# Minibinder design review: a bacterial phosphatase-domain protein

Target, a tyrosine-specific protein phosphatase domain-containing protein from Alphaproteobacteria: MKIHNTPLNSALKVIKKEQIKRIISIYSPNNSFPLFPEVKATNILRLCFNDIDHSRDNLKPVSQRDIRKILKFAMGSHQNTDILIHCYAGVSRSIAISIIIYFMHNRNIRPSDLYSLIMKKAPFANPNKLVLKQAGRVLKEEQFFQELVKNFTQKKRTFGSVAFYLNF

Starting binder, 64 residues: MSRKVRRFIRRLRRLARRDGISEAHVQDFLLEVSGSLEQVNFSPNAKFRHFKSLVRPIKEFRKR

In silico complex, binder last:
Amino acid sequence: MKIHNTPLNSALKVIKKEQIKRIISIYSPNNSFPLFPEVKATNILRLCFNDIDHSRDNLKPVSQRDIRKILKFAMGSHQNTDILIHCYAGVSRSIAISIIIYFMHNRNIRPSDLYSLIMKKAPFANPNKLVLKQAGRVLKEEQFFQELVKNFTQKKRTFGSVAFYLNF
Amino acid sequence: MSRKVRRFIRRLRRLARRDGISEAHVQDFLLEVSGSLEQVNFSPNAKFRHFKSLVRPIKEFRKR
């Protein structure tokens, strides 16, 4: 099974090429969301929040409810099928959610090993830290996600983004 | 915020206005890449190419 992570501009091409049936689509409040006409509507989870690490007056942060929606969608009866997660640039929000889903399938992984796995696949990765922190709260794995955030905070990363996938 | 980053953002917004790209797309790009804009090895031309690659398919295919 593969967890695909893409920028918005590659999502449709990857969905068609890999015949992906489950989509998590992340968009911002002031933008319209993308359409995926060949994917059944019940297999698309749409999440609306800005790419921010803390509350700001005019921007919407990720909520614990958003995390619970992700878990319900990804870990249901079809959890062993391919899934695609995208945001705008495929660097921050979508990578954080890809990490959460990978962790749900690999609970024994250490934070440093998960960090290394992500950086090998996506040296541009800058996962949204509030998404990771809220996941830690919802999953009661706060220490794990605090250590993971620490790893991503202290590193130099490349610029740019491309589609990639994680095996589990 | 460095002088190089401020100049990049102004140029990006000017390009977006000229090409009819919404400020919402510019904001999404800037928020997502903001952590990398202050890096020592900042390359404005590479960041412009990245932005253009992200918006061009969206502009062509989102509103059929």
């Amino acid at each position: 099974m593969k967890i695909h992570n893409t920028p918005l501009n590659s999502a449709l091409k990857v969905i068609k090429k890999e015949q992906i049936k489950r989509i998590i689509s992340i968009y911002s409040p002031n933008n319209s969301f993308p359409l995926f006409p060949e994917v059944k509507a019940t297999n698309i989870l749409r999440l609306c929040f800005n790419d921010i690490d803390h509350s700001r007056d005019n921007l919407k942060p990720v909520s614990q409810r958003d995390i619970r929606k992700i878990l319900k969608f990804a870990m249901g009866s079809h959890q062993n099928t391919d899934i695609l997660i995208h945001c705008y640039a495929g660097v921050s929000r979508s990578i954080a959610i890809s990490i959460i889903i990978y962790f749900m399938h690999n609970r024994n992984i250490r934070p440093s090993d998960l960090y290394s796995l992500i950086m090998k696949k996506a040296p541009f990765a800058n996962p949204n830290k509030l998404v990771l922190k809220q996941a830690g709260r919802v999953l009661k794995e706060e220490q794990f996600f605090q250590e993971l955030v620490k790893n991503f905070t202290q590193k130099k990363r490349t610029f740019g983004s491309v589609a990639f996938y994680l095996n589990f | 915020m460095s002088r190089k980053v401020r100049r990049f953002i102004r140029r990006l917004r000017r390009l977006a206005r000229r090409d009819g790209i919404s400020e919402a797309h510019v904001q999404d790009f800037l928020l997502e890449v903001s952590g990398s804009l202050e890096q020592v090895n900042f390359s404005p031309n590479a960041k412009f190419r990245h932005f253009k690659s992200l918006v061009r398919p969206i502009k062509e295919f989102r509103k059929r």

The binder's second helix lies across the target loop running from Tyr88 to Arg93, and its second and third helices both meet target Phe159. Target Asn9, Ser28, Asn31 and Ile52 supply further contacts. All structures, and all verdicts on binding, are computed rather than measured. Each trial mutates the binder and is compared with the parent sequence, the best design up to that point.

## 1. Positions 41, 46 and 50

This trial puts glutamate in place of Asn41, isoleucine in place of Ala46 and phenylalanine in place of His50. Asn41 has no stable contact, Ala46 grazes target Phe159, and His50 rests on target Phe159 and Gly160 while hydrogen-bonding to Ser161. The takeaway is that predicted binding improves, and all three mutations carry forward.

Glu41 forms a salt bridge with target Lys156, Ile46 packs against Phe159, and Phe50 covers Phe159 through Ser161. More hydrophobic surface around the target's ring plausibly outweighs lost hydrogen bonds, including binder Gln39's to target Arg157, though no mutation is isolated.

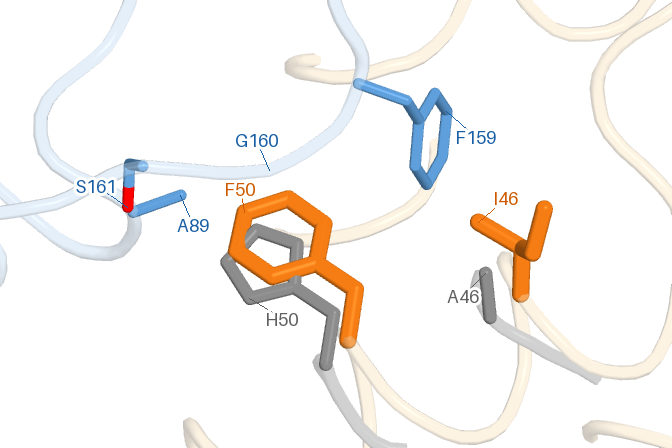
Phenylalanine in place of His50 and isoleucine in place of Ala46 near target Phe159, Gly160 and Ser161, with old side chains gray, new ones orange and target residues blue. Dashes in these pictures mark polar contacts in a single prediction; the text goes by what most predictions agree on, which may be fewer bonds.

## 2. Positions 41, 50 and 57

Asparagine goes in place of Glu41, histidine in place of Phe50 and phenylalanine in place of Pro57. The old residues touch target Lys156, Phe159 through Ser161, and Asn9, respectively. The combination is predicted to be strongly unfavorable for binding.

No reliable binding arrangement emerges. Two mutations merely restore starting residues, which casts some suspicion on Phe57.

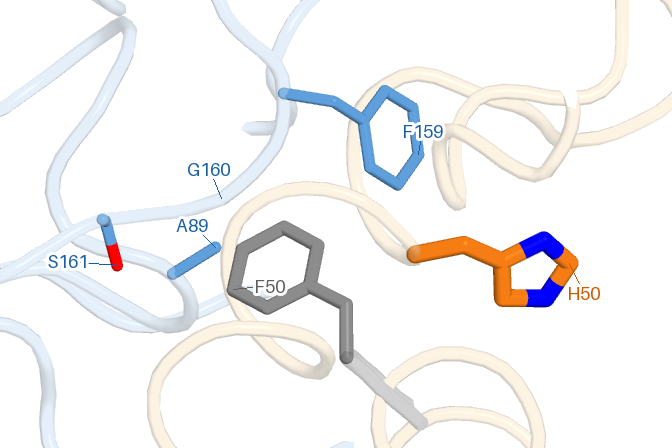
Histidine in place of Phe50, overlaid on the parent's pose near target Phe159, Gly160 and Ser161.

## 3. Positions 50 and 57

Here valine stands in place of Phe50, which covers target Phe159 through Ser161, and leucine in place of Pro57, which lies against target Asn9. The predicted effect is that binding gets much weaker.

The variant cannot be placed with confidence. Valine may be too short to replace the ring, and losing proline may loosen the loop after the third helix.

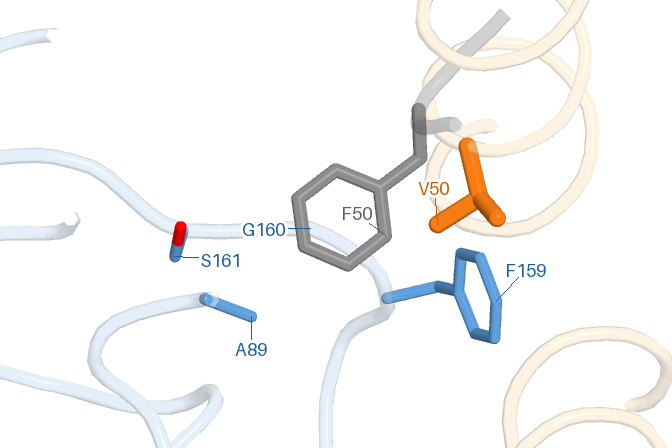
Valine in place of Phe50, overlaid on the parent's pose near target Phe159, Gly160 and Ser161.

## 4. Positions 41 and 57

Asparagine in place of Glu41, the partner of target Lys156, accompanies phenylalanine in place of Pro57, beside target Asn9. For this pair, predicted binding is far lower.

The pose is uncertain even with Phe50 retained, so trial 2's histidine is not needed for such a loss. A bulky ring may suit this loop poorly.

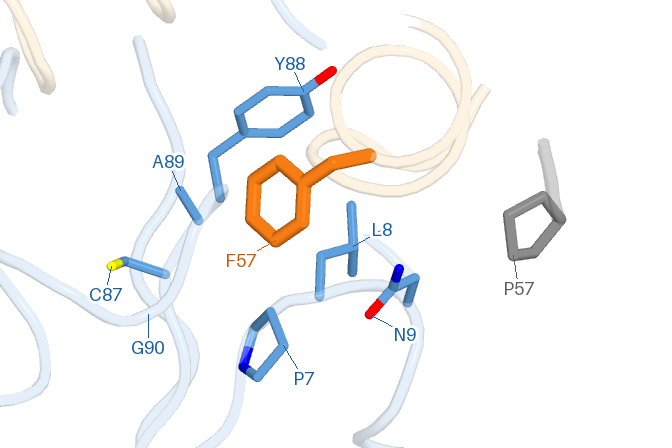
Phenylalanine in place of Pro57, overlaid on the parent's pose near target Leu8, Asn9 and Tyr88.

## 5. Positions 28, 31 and 42

The mutations are histidine in place of Asp28, lysine in place of Leu31 and isoleucine in place of Phe42. Asp28 hydrogen-bonds to target Ser28 and Asn31 and touches Tyr88. Leu31 meets target Ile52, and Phe42 meets target Thr158 and Phe159. Checked in silico, this looks like a major downgrade.

No dependable pose remains. A polar anchor and two hydrophobic contacts change together, and any could be responsible.

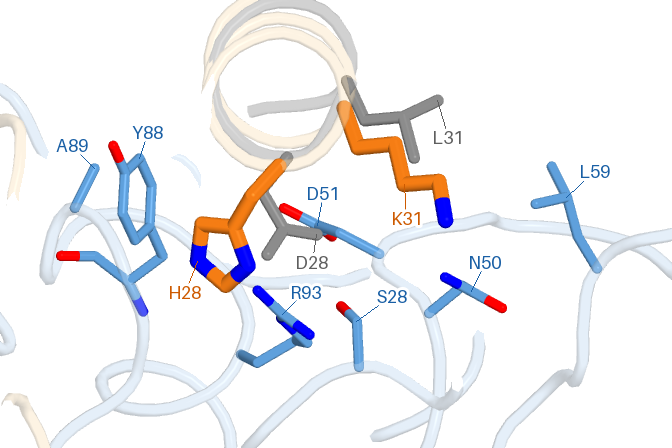
Histidine in place of Asp28 and lysine in place of Leu31, overlaid on the parent's pose near target Ser28, Asp51, Tyr88 and Arg93.

## 6. Positions 28 and 41

This trial has asparagine in place of Asp28, which bonds to target Ser28 and Asn31, and arginine in place of Glu41, which pairs with target Lys156. The takeaway is that computed binding deteriorates sharply.

The new contacts are unresolved. Asparagine keeps aspartate's shape but drops its charge near target Arg93, while arginine could repel Lys156.

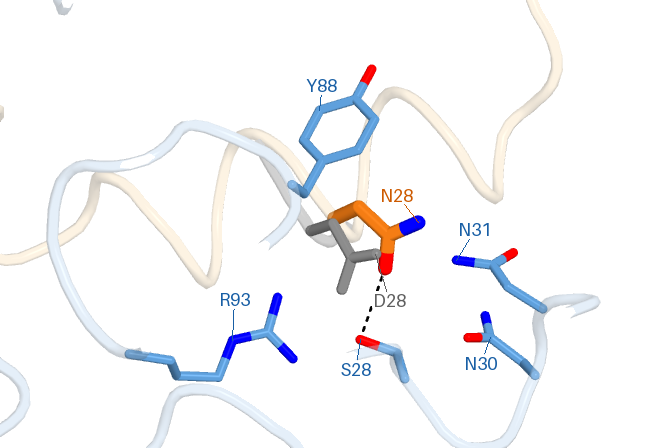
Asparagine in place of Asp28, near target Ser28, Asn31, Tyr88 and Arg93.

## 7. Positions 36, 42 and 53

Glutamine goes in place of Ser36, leucine in place of Phe42 and valine in place of Ser53. Ser36 and Phe42 both touch target Phe159, Phe42 also touches Thr158, and Ser53's backbone hydrogen-bonds to target Asn9. The set is predicted to be unfavorable for binding.

Gln36 bonds to the backbone of target Gly160, but Leu42 has no lasting contact and Val53 makes only glancing ones. Binder Val33 and Lys47 also leave Phe159. Thinner packing around that ring probably costs more than new contacts near target Asn31 and Tyr88 repay.

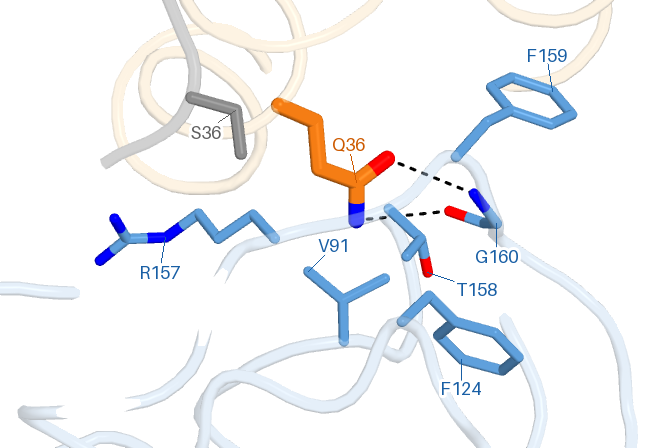
Glutamine in place of Ser36, near target Thr158, Phe159 and Gly160.

## 8. Positions 32, 41 and 47

The variant carries asparagine in place of Glu32, arginine in place of Glu41 and arginine in place of Lys47. Glu32 hydrogen-bonds to the target backbone from Ala89 to Ser92 but sits near the like-charged Asp51. Glu41 pairs with target Lys156, and Lys47 lies on target Phe159. The predicted effect is that binding gets much weaker.

No convincing pose is found. Arg41 recurs from trial 6, which fits charge repulsion without establishing it.

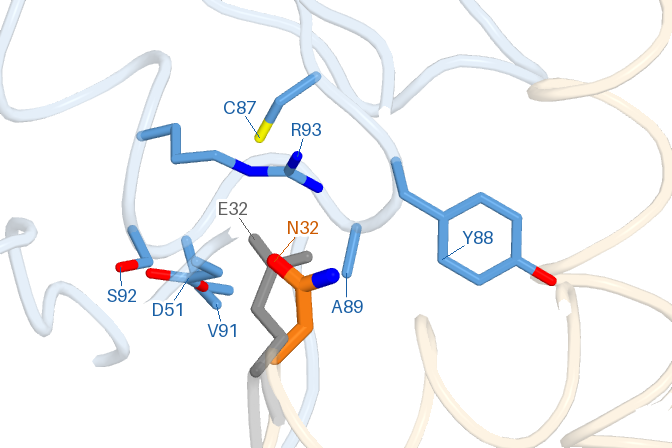
Asparagine in place of Glu32, overlaid on the parent's pose near target Asp51, Ala89, Ser92 and Arg93.

## 9. Positions 32 and 50

Serine in place of Glu32, which grips the target's Ala89 to Ser92 backbone, joins histidine in place of Phe50, which covers target Phe159. For this pair, modelled binding is far lower.

The binder's placement is uncertain. Both contact regions change at once, and the more polar histidine may hold the Phe159 side less well.

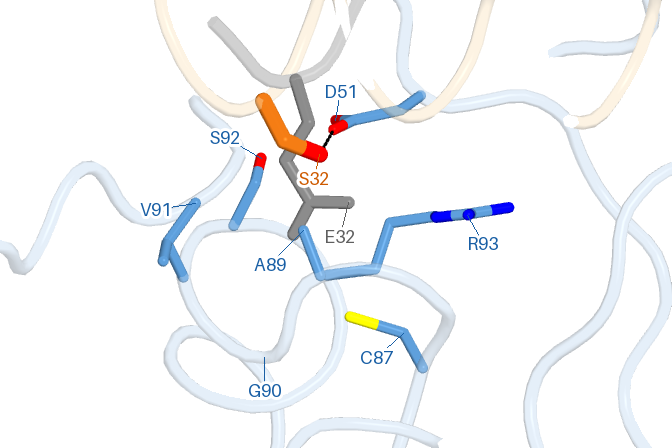
Serine in place of Glu32, near target Asp51, Ala89, Ser92 and Arg93.

## 10. Positions 27, 42 and 47

This trial puts glutamate in place of Gln27, isoleucine in place of Phe42 and glutamate in place of Lys47. Gln27 brushes target Asn50 and Leu59, while Phe42 and Lys47 both contact target Phe159. Checked computationally, it looks like a steep downgrade.

There is no trustworthy pose to inspect. Every variant lacking Phe42 has lost ground, hinting that its aromatic ring matters.

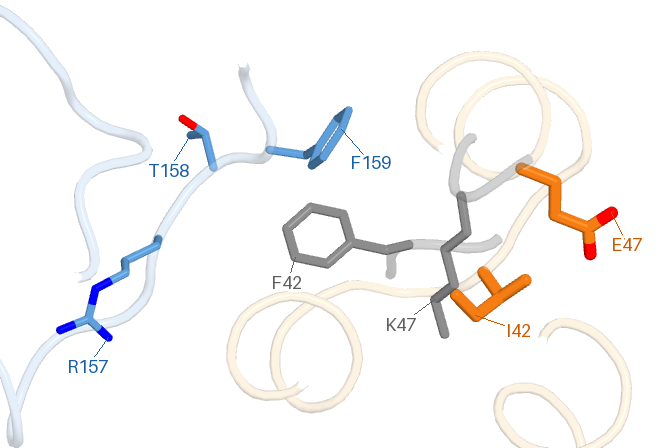
Isoleucine in place of Phe42 and glutamate in place of Lys47, near target Arg157, Thr158 and Phe159.

## 11. Positions 24, 31 and 32

Tyrosine goes in place of Ala24, arginine in place of Leu31 and tyrosine in place of Glu32. The old residues touch target Asn30, Ile52 and the Ala89 to Ser92 loop, respectively. The takeaway is that predicted binding deteriorates badly.

No pose is well supported. The two rings may crowd the interface, and, as in trial 5, a charged residue faces hydrophobic Ile52.

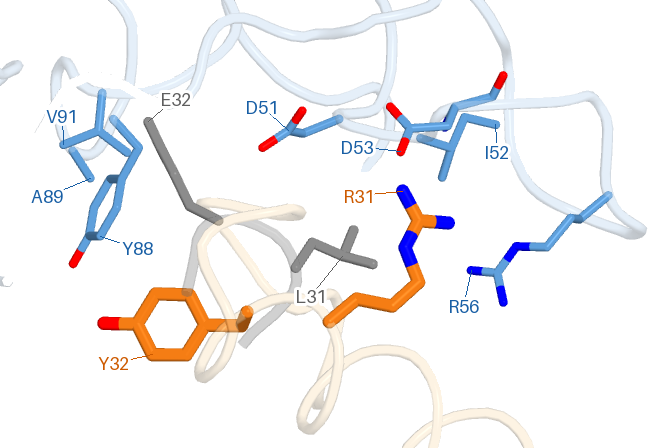
Tyrosine in place of Glu32 and arginine in place of Leu31, near target Asp51, Ile52, Arg56 and Tyr88.

## 12. Positions 24 and 46

The mutations are proline in place of Ala24, against target Asn30, and leucine in place of Ile46, against target Phe159. The pair is computed to be unfavorable for binding.

Both new residues keep the same partners, so the contacts do not explain the drop.

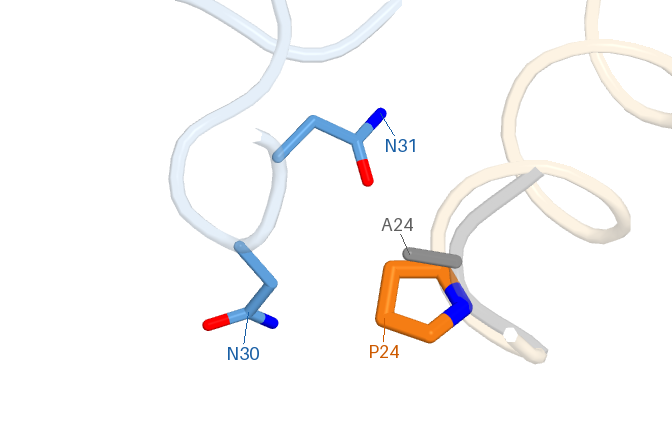
Proline in place of Ala24, near target Asn30 and Asn31.

## 13. Positions 32, 41 and 47

Here serine stands in place of Glu32, asparagine in place of Glu41 and aspartate in place of Lys47. The old residues engage the target's Ala89 to Ser92 backbone, Lys156 and Phe159, respectively. The expected effect is that binding gets stronger, and this becomes the parent sequence.

The pose shifts. Ser32 rests on target Tyr88, Asn41 touches Lys156 and forms a backbone hydrogen bond with Arg157, and Asp47 stays on Phe159. Binder Phe8 and Phe29 also reach Phe159, while Ser36 leaves it.

Relief from repulsion by target Asp51 may contribute. Neither glutamate is indispensable, which points toward His50 in trial 9 and Phe57 in trial 4.

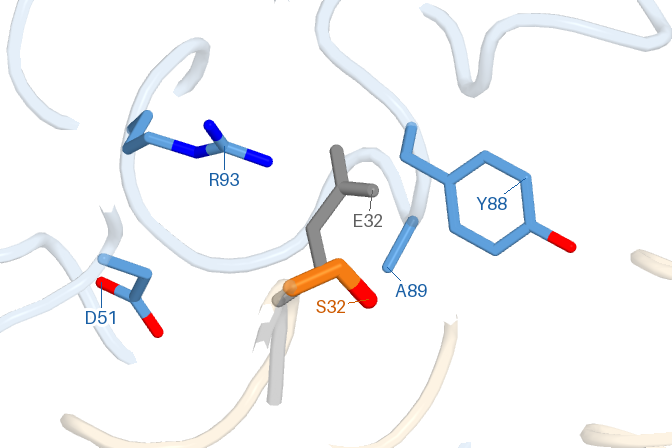
Serine in place of Glu32, with the old binder overlaid on the new pose near target Asp51, Tyr88 and Arg93.

## 14. Positions 50 and 63

Glutamine in place of Phe50, which covers target Phe159 through Ser161, accompanies tyrosine in place of Lys63, which has no stable contact. For this pair, expected binding is far lower.

The pose becomes unreliable. Losing the ring is the likelier cause, in line with the histidine and valine variants.

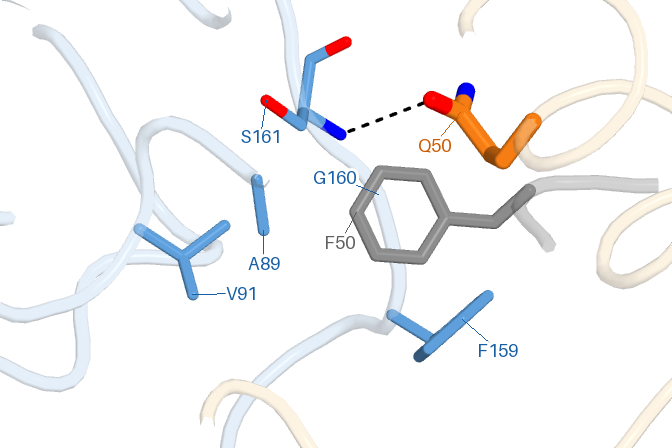
Glutamine in place of Phe50, near target Phe159, Gly160 and Ser161.

## 15. Positions 47 and 64

Glycine goes in place of both Asp47, which touches target Phe159, and Arg64, which grazes target Ser32. Checked in silico, this looks like an upgrade, and both mutations carry forward.

Gly47 only skims Phe159, and Gly64 makes no lasting contact. The pose shifts again: binder Asp28 regains a hydrogen bond to target Ser28 and forms a salt bridge with Arg93, and binder His25 packs against target Tyr88. Binder Phe8 and Phe29 leave Phe159, and Lys4 moves away from the like-charged target Lys156. The gain may come from this reseating.

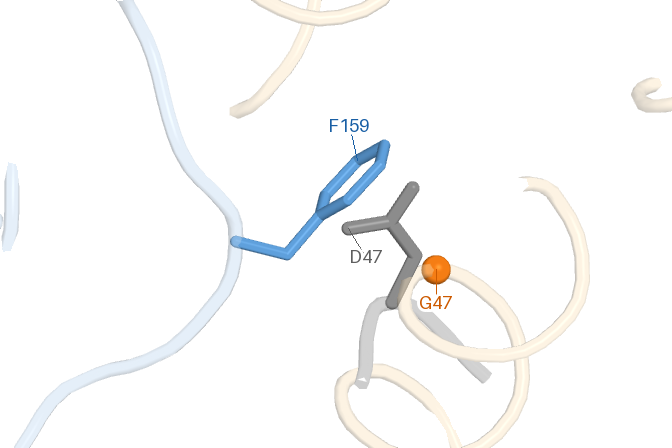
Glycine in place of Asp47, near target Phe159.

## 16. Positions 47 and 57

This trial has aspartate in place of Gly47, which skims target Phe159, and phenylalanine in place of Pro57, now without a stable contact. The takeaway is that modelled binding deteriorates severely.

The binder cannot be confidently positioned. An earlier parent tolerated Asp47, so Phe57 is again the suspect, perhaps through altered loop shape.

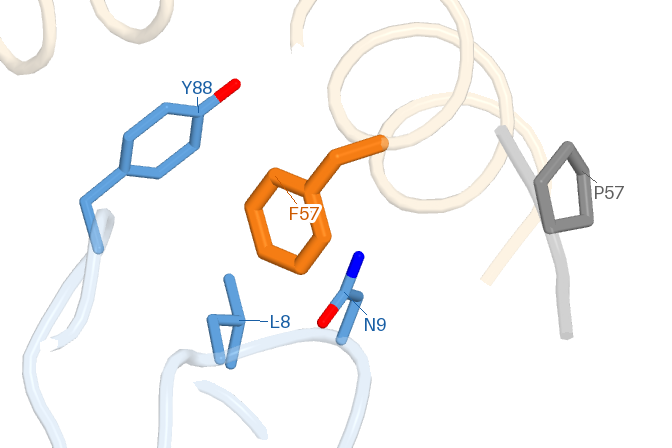
Phenylalanine in place of Pro57, overlaid on the parent's pose near target Leu8, Asn9 and Tyr88.

## 17. Positions 43 and 64

Aspartate goes in place of Ser43, which brushes target Phe159, and arginine in place of Gly64, which has no steady partner. The pair is predicted to be neutral for binding, and the parent sequence stays.

Asp43 remains peripheral and Arg64 finds no partner. This suggests that Gly47 mattered more than Gly64 in trial 15.

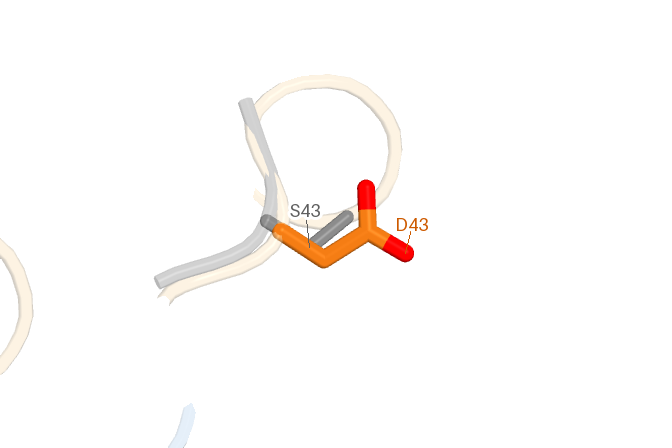
Aspartate in place of Ser43, with no target residue close enough to be drawn.

## The resulting design

The best design comes from trial 15: MSRKVRRFIRRLRRLARRDGISEAHVQDFLLSVSGSLEQVNFSPNIGFRFFKSLVRPIKEFRKG

It differs from the start by Ser32, Ile46, Gly47, Phe50 and Gly64. Its modelled interface is confident, and its predicted binding is far better than the starting binder's.

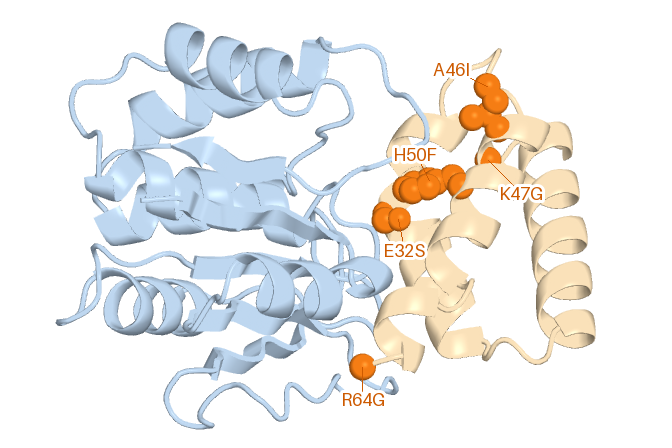
The final complex, with the target pale blue, the binder pale orange and side chains that differ from the start as orange spheres.

## What this target wants

The predictions favor a largely hydrophobic collar around target Phe159, built from binder Val33, Ser36, Leu37, Phe42, Ile46 and Phe50. They prefer aromatic rings at 42 and 50, isoleucine at 46 and minimal bulk at 47.

The other anchor is polar. Binder Asp28 engages target Ser28, Asn31 and Arg93, while His25 and Leu54 contact target Tyr88. Alongside it, the models favor a hydrophobic Leu31 against target Ile52 and, in the final context, a small, neutral Ser32. Backbone hydrogen bonds from binder Ser53 and Leu54 to target Asn9, and a bond from binder Gln39 to the target's Arg157 backbone, secure the edges.

The predictions discourage replacing Asp28, Phe42, Phe50 or Pro57, and placing positive charge at 31 or 41. Every trial combines mutations, so these preferences are inferred from recurring patterns.